The binder covered a surface of the target, a DUF1499 domain-containing protein, built mainly from loops and a short stretch of strand. Acidic side chains lay there alongside aromatic and other nonpolar ones. The binder was a 124-residue nanobody, numbered here sequentially along its chain, as is the target. All structures and changes in binding below were computed, and none was measured.

Target sequence: MRKRTFLIGTALIAMSFGLTGCWGAESKAGGVADGKLAPCPDSPNCVSTQADLDDSYHRMEPIPFTGSLADAKSTILAAIESMPRTKVIVAAPTYIHAEFRTALFRYVDDVEFSINTDDGVIDFRSASRMGYGDMEANRKRMNALVAQIQN

Starting binder sequence: EVQLVESGGGLVQPGGSLRLSCAASGRTSGTVLVGWYRQAPGKGRELVAGIDLGVDFTGYADSVKGRFTISRDNAKNTLYLQMNSLRPEDTAVYYCAFLIRTIIGGKARFYKYWGQGTLVTVSS

The predicted pose of the binder on its target:
Amino acid sequence: MRKRTFLIGTALIAMSFGLTGCWGAESKAGGVADGKLAPCPDSPNCVSTQADLDDSYHRMEPIPFTGSLADAKSTILAAIESMPRTKVIVAAPTYIHAEFRTALFRYVDDVEFSINTDDGVIDFRSASRMGYGDMEANRKRMNALVAQIQN
Amino acid sequence: EVQLVESGGGLVQPGGSLRLSCAASGRTSGTVLVGWYRQAPGKGRELVAGIDLGVDFTGYADSVKGRFTISRDNAKNTLYLQMNSLRPEDTAVYYCAFLIRTIIGGKARFYKYWGQGTLVTVSS
Repeated sequence: MRKRTFLIGTALIAMSFGLTGCWGAESKAGGVADGKLAPCPDSPNCVSTQADLDDSYHRMEPIPFTGSLADAKSTILAAIESMPRTKVIVAAPTYIHAEFRTALFRYVDDVEFSINTDDGVIDFRSASRMGYGDMEANRKRMNALVAQIQN
Repeated sequence: EVQLVESGGGLVQPGGSLRLSCAASGRTSGTVLVGWYRQAPGKGRELVAGIDLGVDFTGYADSVKGRFTISRDNAKNTLYLQMNSLRPEDTAVYYCAFLIRTIIGGKARFYKYWGQGTLVTVSS
């Protein structure tokens, strides 16, 4: 008997995202599963809206939004395009992955967004592929993107 | 706790040189990043030069590359910035910063410490 979950593509899409979470494994981008981005590593070159509340160095506030999913996605993509040295890698309905190159160290940073419509927030993670520290490059970039998105 | 005290700022003519010092005292074990930042009037604070002690890498902002040199004296717990060929756009308050890694509850945590700043004015 065929499961109607295929006709309810949400479950298969969620399972596909879980299975395709490995698509970001070749970079520091870990993908998203059930609205959760990968945790920051034990290094200072990462920021996340989903870091523990007592992890003030890694933690940033999620971005509230009230519009449609498509509007949030479009706004995020426009903000990325406004920044120098960027490349969009994934632009899925609720998940965006982009690469940013820092001016100082020329490292690639992986920036990921997860649009959580149930919570009315955009979560994000920005992590450097190389090095140990980033001299706040990830935080500074995300502050700039947040300002653009909330404009 | 960590205290950072900058010195060596002052007034200098374009083309001149200054050497900034940042003396660190207190619990400096676990220092993993050190750097110099600057804040020009009406502008945000920007990174000028940094040393990643974890991988022994040194980086410079493009605007100062070839003119500024960051260095440390570990025995004195002192960070330096040699500034050569100074320009009017280098005028700013210069801050040093140390990032310290510690373990709390089995997890790494990072704390950034700043000095009070030293003013550099490049003017004819």

Each trial changed the binder and compared it with the baseline, the best design up to that point.

## Trial 1: positions 34 and 109

With isoleucine in place of both Val34 and Arg109, the variant lost heavily to the baseline on predicted affinity. Val34, in CDR1, had only grazed target Met135, while Arg109, in CDR3, had formed salt bridges with target Asp52, Asp54 and Asp55. Isoleucine cannot pair with acids, but the variant could not be placed reliably on the target, and neither change could be singled out.

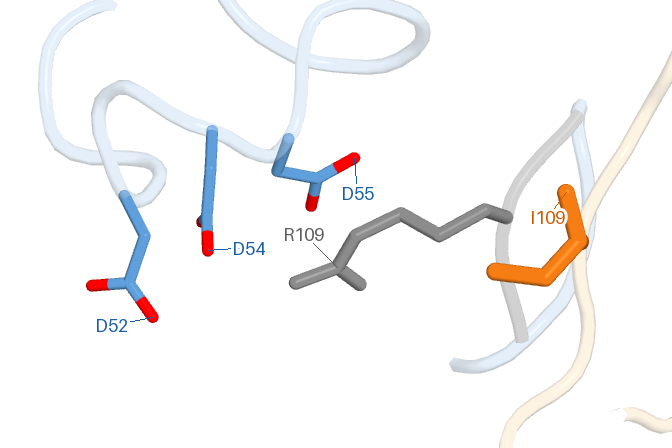
Isoleucine in place of Arg109 near target Asp52, Asp54 and Asp55, with the old side chain gray, the new one orange and target residues blue. Dashes in these pictures mark polar contacts in a single prediction; the text goes by what most predictions agree on, which may be fewer bonds.

## Trial 2: positions 57 and 110

Given arginine in place of Phe57 and tyrosine in place of Phe110, the binder was predicted to grip more loosely than the baseline. Phe57, in CDR2, had rested on target Phe105. Phe110, in CDR3, had nestled among target Asp42, Ser43, Pro44, Tyr57 and His58. Both changes added polarity at packing sites, but no dependable model of the complex emerged to show which mattered.

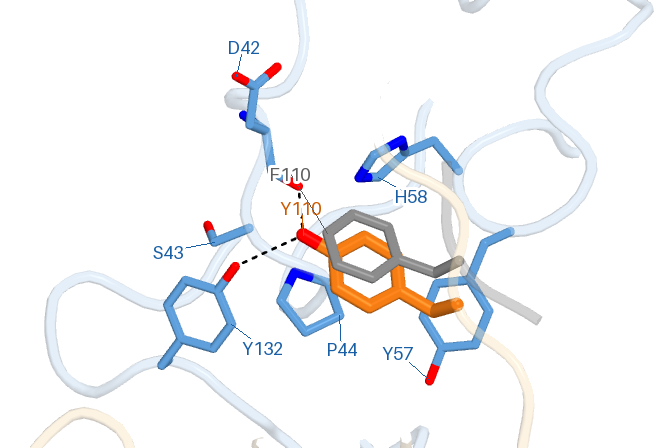
Tyrosine in place of Phe110, with target Asp42, Ser43, Pro44, Tyr57, His58 and Tyr132.

## Trial 3: position 33

For alanine in place of Leu33, the computed verdict was improved binding, and the variant became the baseline. This CDR1 position lay against target Gly133 and Met135 both before and after. Elsewhere in the binder, framework Tyr37 gained contact with target Met135, and Asp52 gained a hydrogen bond to target Tyr107. The smaller side chain probably let its neighbors settle closer to the target.

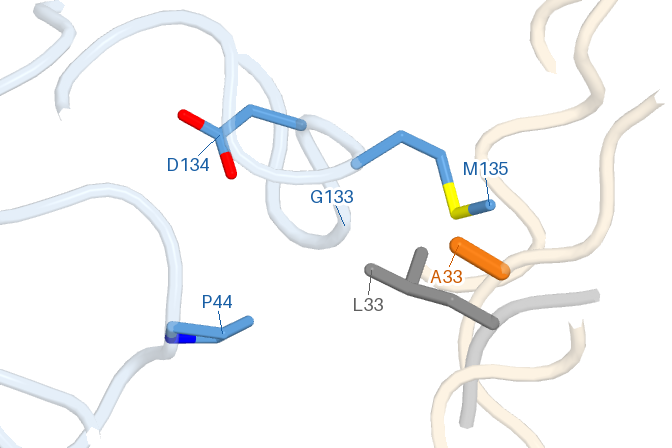
Alanine in place of Leu33, with target Pro44, Gly133, Asp134 and Met135.

## Trial 4: positions 52 and 110

With glycine in place of Asp52 and valine in place of Phe110, affinity was estimated to be far below the baseline's. Binder Asp52, in CDR2, had hydrogen-bonded to target Tyr107 and to the backbone of target Tyr132 and Gly133. Glycine has no side chain to make those bonds, and valine offers much less surface than phenylalanine. Either loss could have contributed, and the binding mode was left uncertain.

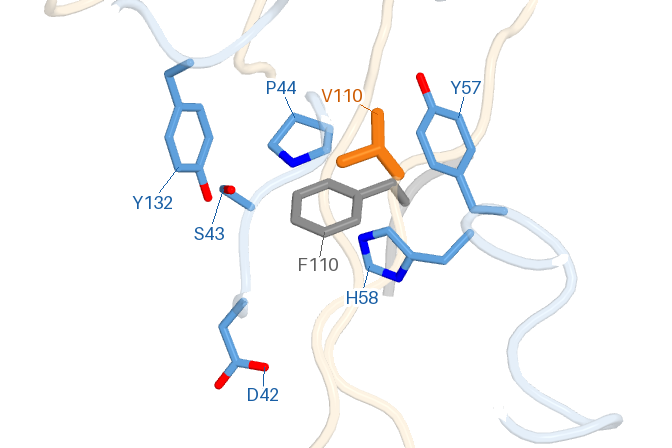
Valine in place of Phe110, laid onto the earlier pose, with target Asp42, Ser43, Pro44, Tyr57, His58 and Tyr132.

## Trial 5: position 101

The variant with leucine in place of Arg101 lost to the baseline on predicted affinity. The CDR3 arginine had hydrogen-bonded to target Tyr132, which leucine merely brushed. A salt bridge between binder Asp62 and target Arg106 also disappeared. The position appeared to need a side chain that could reach the tyrosine and bond with it.

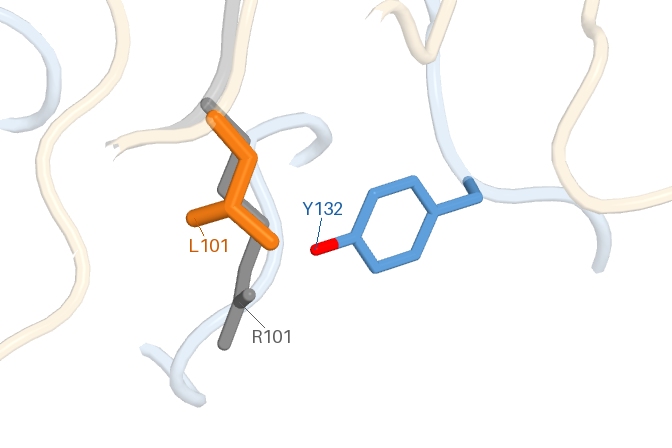
Leucine in place of Arg101, with target Tyr132.

## Trial 6: positions 101 and 109

With proline in place of Arg101 and glutamine in place of Arg109, the modelled grip was much looser than the baseline's. The changes removed the groups that had hydrogen-bonded to target Tyr132 and formed a salt bridge with target Asp54, respectively. Proline may also have constrained CDR3, although no credible bound arrangement was found to confirm this.

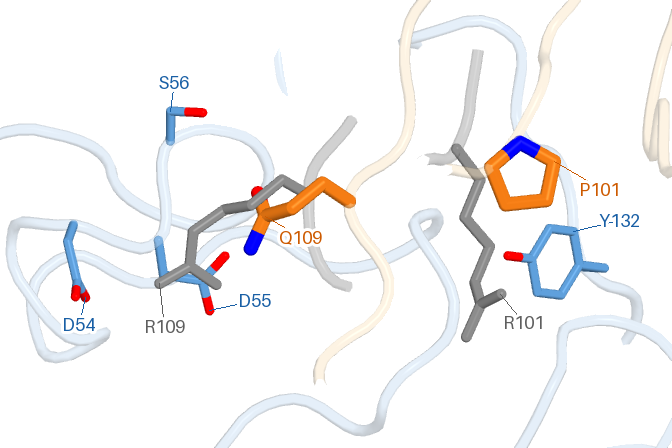
Proline in place of Arg101 and glutamine in place of Arg109, with target Asp54, Asp55, Ser56 and Tyr132.

## Trial 7: positions 101 and 108

For tyrosine in place of Arg101 and isoleucine in place of Ala108, predicted binding worsened. Tyrosine kept no steady contact with the target, so the hydrogen bond to target Tyr132 was lost. Isoleucine, also in CDR3, pressed against target Asp42, which alanine had hardly reached. Nonpolar contact with an acid was probably poor compensation, though the two effects were not separated.

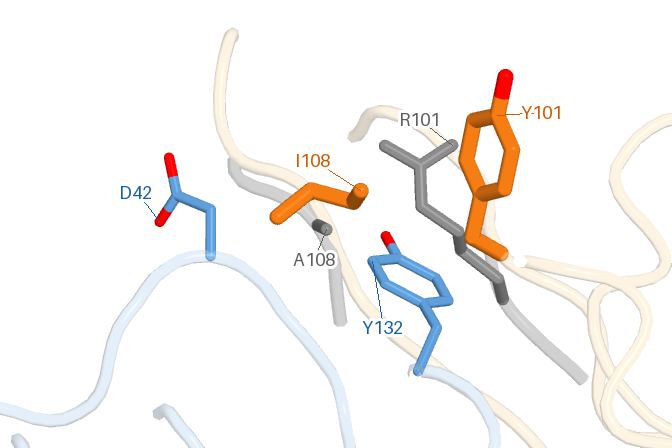
Tyrosine in place of Arg101 and isoleucine in place of Ala108, with target Asp42 and Tyr132.

## Trial 8: positions 101 and 109

Phenylalanine in place of both Arg101 and Arg109 gave an estimated affinity far lower than the baseline's. The rings could supply neither the hydrogen bond to target Tyr132 nor the salt bridge to target Asp54, and the variant had no well-defined position on the target. The result agreed with the other replacements of Arg101 without isolating a cause.

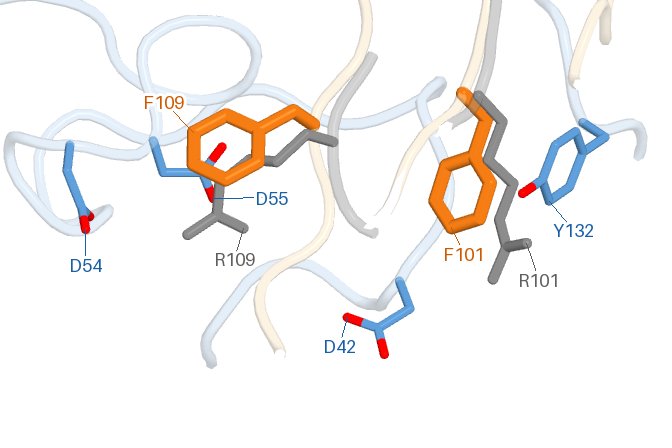
Phenylalanine in place of Arg101 and Arg109, laid onto the earlier pose, with target Asp42, Asp54, Asp55 and Tyr132.

## Trial 9: position 110

With isoleucine in place of Phe110, the variant lost by a wide margin on computed affinity. The ring had contacted target Asp42, Ser43, Pro44, Tyr57, His58 and Tyr132, and this single change left the complex without a reliable model. Because isoleucine is also nonpolar, the site probably required the size and flat shape of the ring.

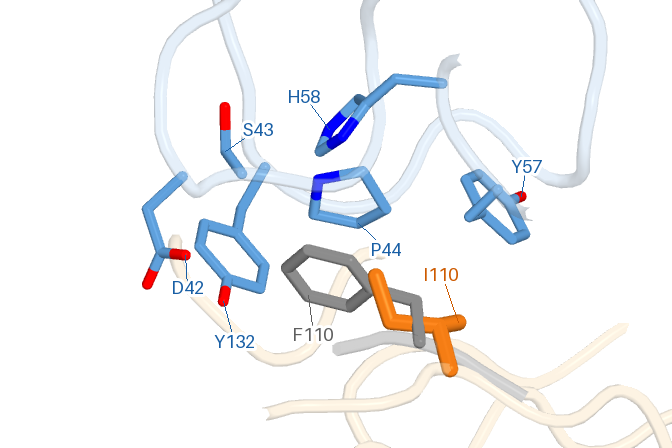
Isoleucine in place of Phe110, with target Asp42, Ser43, Pro44, Tyr57, His58 and Tyr132.

## Trial 10: positions 34 and 52

Carrying tryptophan in place of Val34 and tyrosine in place of Asp52, the binder was expected to hold the target far more loosely than the baseline did. Val34 had made only slight contact with target Met135, whereas binder Asp52 had fitted closely against target Phe105, Tyr132 and Gly133. The large rings may have caused crowding and disrupted the aspartate's hydrogen bonds, but no trustworthy pose was obtained.

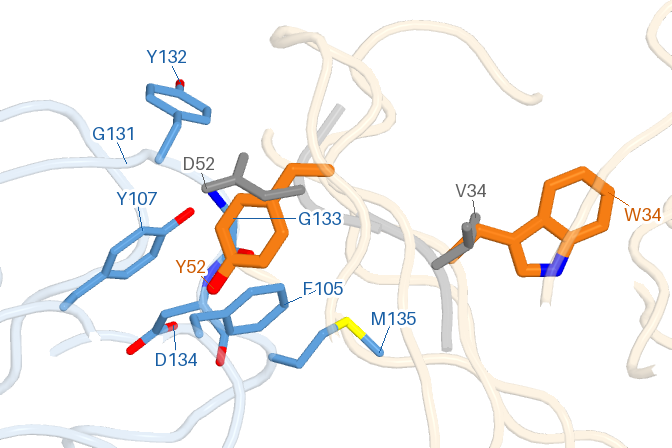
Tryptophan in place of Val34 and tyrosine in place of Asp52, laid onto the earlier pose, with target residues including Phe105, Tyr107, Tyr132, Gly133 and Met135.

## Trial 11: positions 34 and 110

For isoleucine in place of Val34 and threonine in place of Phe110, the predicted verdict was sharply worsened binding. The variant's placement was again unresolved. Small, polar threonine was unlikely to fill the ring's space beside target Pro44 and Tyr57. That could account for the result, leaving the effect at position 34 unknown.

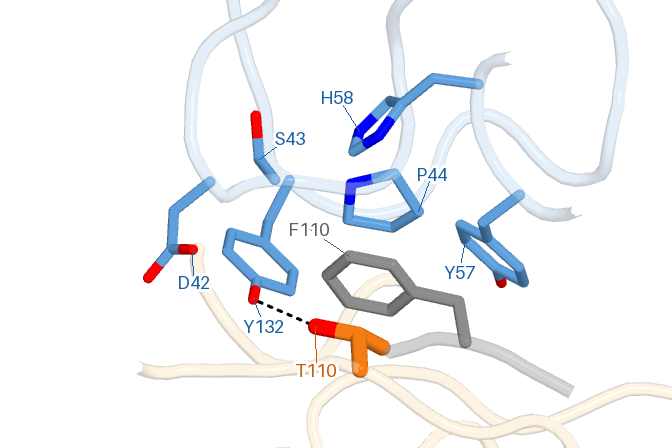
Threonine in place of Phe110, with target Asp42, Ser43, Pro44, Tyr57, His58 and Tyr132.

## Trial 12: positions 57 and 108

With lysine in place of Phe57 and threonine in place of Ala108, affinity was estimated to be much higher than the baseline's, and both changes were carried forward. Lysine preserved the packing against target Phe105 and Tyr107 and added a hydrogen bond to the Phe105 backbone, a dual role suited to its long carbon chain and polar tip. Threonine turned a marginal contact with target Asp42 into packing and a hydrogen bond. Either or both could have produced the gain.

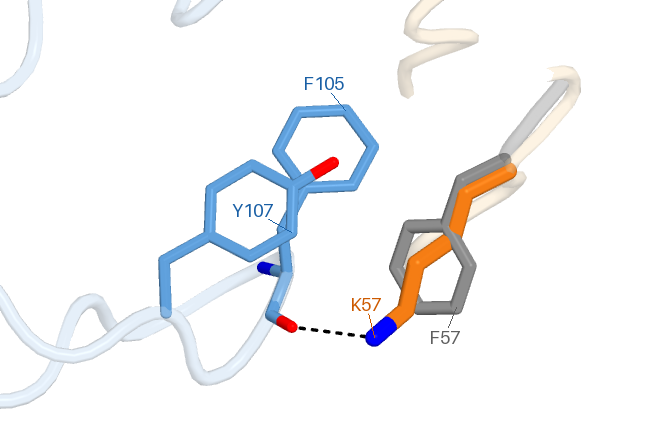
Lysine in place of Phe57, with target Phe105 and Tyr107.

## Trial 13: position 111

The variant with arginine in place of Tyr111 roughly tied on predicted affinity, and the baseline was retained. The CDR3 tyrosine had made no lasting contact with the target, and arginine only skimmed target Tyr57. The position seemed too peripheral for the change to matter.

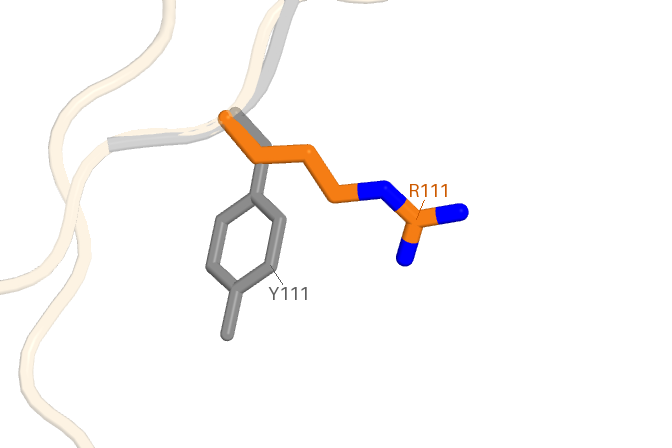
Arginine in place of Tyr111, with no target residue close enough to be drawn.

## Trial 14: positions 32 and 109

With phenylalanine in place of Val32 and glycine in place of Arg109, the binder was predicted to grip more tightly, and it became the baseline. In CDR1, valine had lain against target Tyr132, and the ring extended this contact to target Pro44 and Gly133. Glycine gave up the arginine's salt bridge and backbone hydrogen bond to target Asp54, along with its contact with Asp55.

Binder Leu99 moved from target Pro44 to Met135, while binder Ala33 lost its packing and Tyr37 its backbone hydrogen bond with that methionine. The broader aromatic contact plausibly drove the gain, but it was not tested alone. Arg109 was evidently dispensable in this setting.

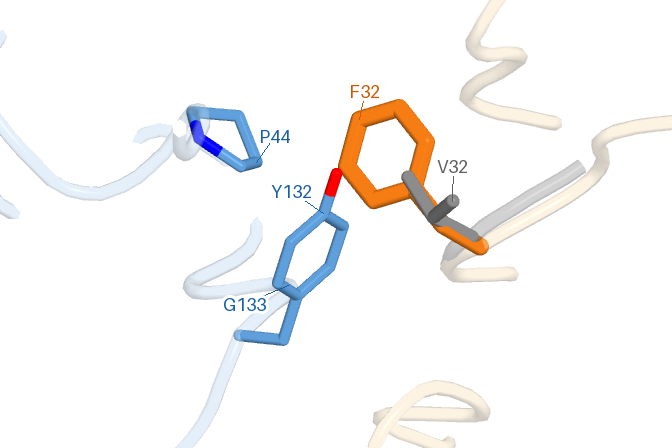
Phenylalanine in place of Val32, with target Pro44, Tyr132 and Gly133.

## Trial 15: positions 57 and 110

For phenylalanine in place of Lys57 and valine in place of Phe110, computed binding worsened greatly. The first change removed the group that bonded to the backbone of target Phe105, and the second took the ring away from target Ser43, Pro44 and Tyr57. No convincing complex resulted. Earlier baselines had accommodated Phe57, making position 110 the likelier main cause.

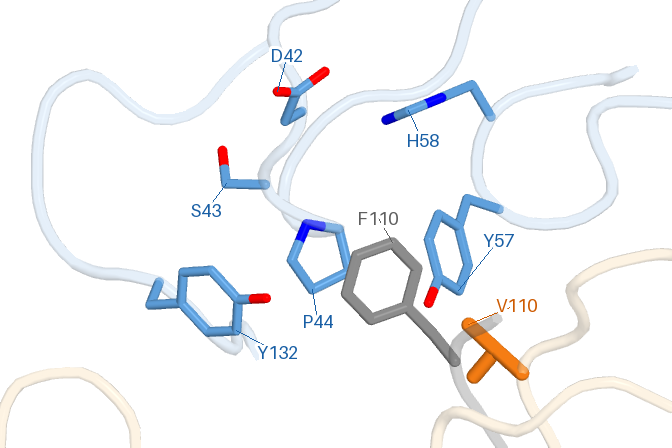
Valine in place of Phe110, with target Asp42, Ser43, Pro44, Tyr57, His58 and Tyr132.

## Trial 16: position 59

Arginine in place of Gly59 gave an estimated affinity far beneath the baseline's. The CDR2 glycine had sat just within reach of target Leu104 and Phe105. Arginine instead lay against target Asp134 and hydrogen-bonded to its backbone, and the binder shifted. Binder Phe110 gained contact with target His58, but binder Leu47 left target Leu104, and binder Asp52 lost its contact with target Phe105 and its bond to Tyr107. The long side chain apparently fitted only at the expense of established interactions.

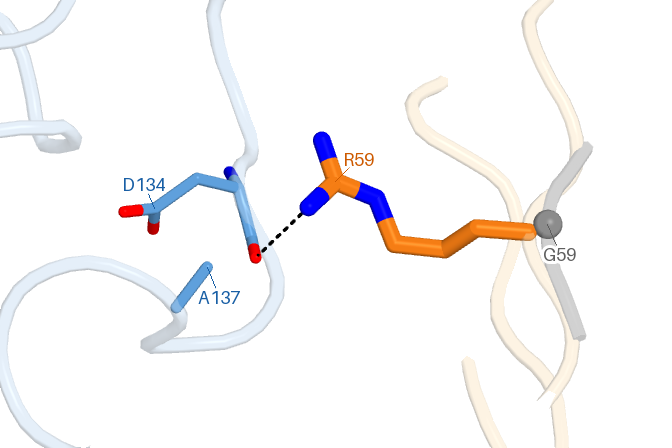
Arginine in place of Gly59, with the old binder laid onto the new pose, near target Asp134 and Ala137.

## Trial 17: position 54

With arginine in place of Gly54, the variant lost heavily on predicted affinity. This CDR2 glycine had scarcely met target Tyr132, whereas arginine lay against it and formed a hydrogen bond. The contacts therefore did not explain the result. The loop may have depended on glycine's backbone flexibility.

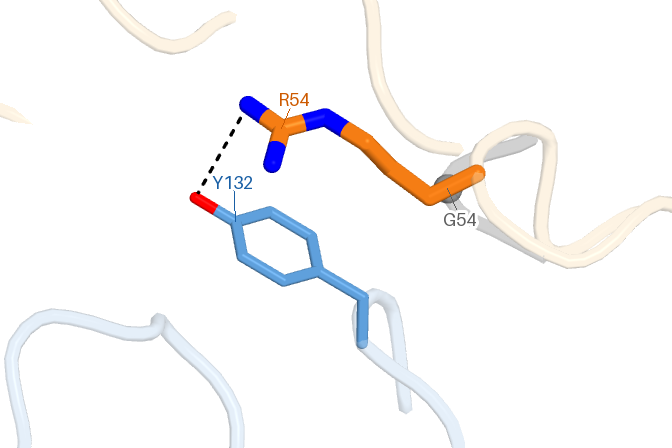
Arginine in place of Gly54, with target Tyr132.

## The resulting design

The best design came from trial 14 and was predicted to bind far better than the starting nanobody, with a confidently modelled interface. It carried phenylalanine in place of Val32, alanine in place of Leu33, lysine in place of Phe57, threonine in place of Ala108 and glycine in place of Arg109.

Final binder sequence: EVQLVESGGGLVQPGGSLRLSCAASGRTSGTFAVGWYRQAPGKGRELVAGIDLGVDKTGYADSVKGRFTISRDNAKNTLYLQMNSLRPEDTAVYYCAFLIRTIIGGKTGFYKYWGQGTLVTVSS

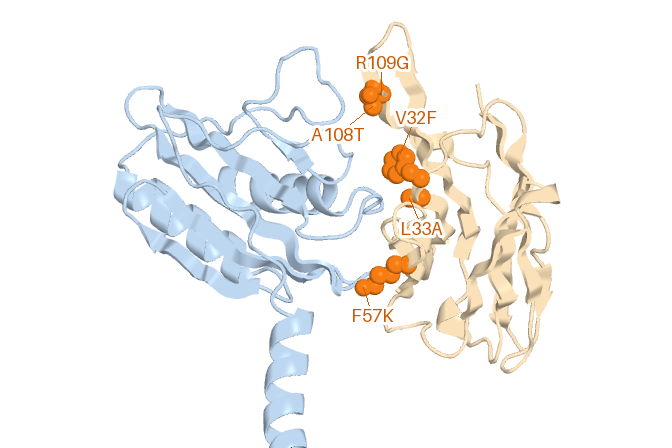
The whole final complex, with the target pale blue, the binder pale orange and side chains that differ from the start as orange spheres.

## What the target wanted from a binder

The predictions favored phenylalanine at binder position 110, against target Ser43, Pro44 and Tyr57, and arginine at 101, which in the final model bonded to target Tyr132 and paired with Asp42. Around the target's Tyr132–Gly133 loop, they favored a small residue at 33 and retention of the hydrogen-bonding aspartate at 52, though that aspartate was never changed alone. Phenylalanine at 32, lysine at 57, threonine at 108 and glycine at 109 were favored as members of pairs, and Thr108 was not among the final model's main contacts.

Binder Tyr37, Leu47 and Leu99 supplied packing around target Met135, while binder Lys107 and Lys112 paired with target Asp54 and Glu136, respectively. None of these was varied.

The predictions argued against smaller, branched side chains at 110, nonpolar or aromatic replacements at 101, and arginine in place of Gly54 or Gly59. New contacts accompanied predicted gains only where the binder's central packing and hydrogen bonds were largely preserved.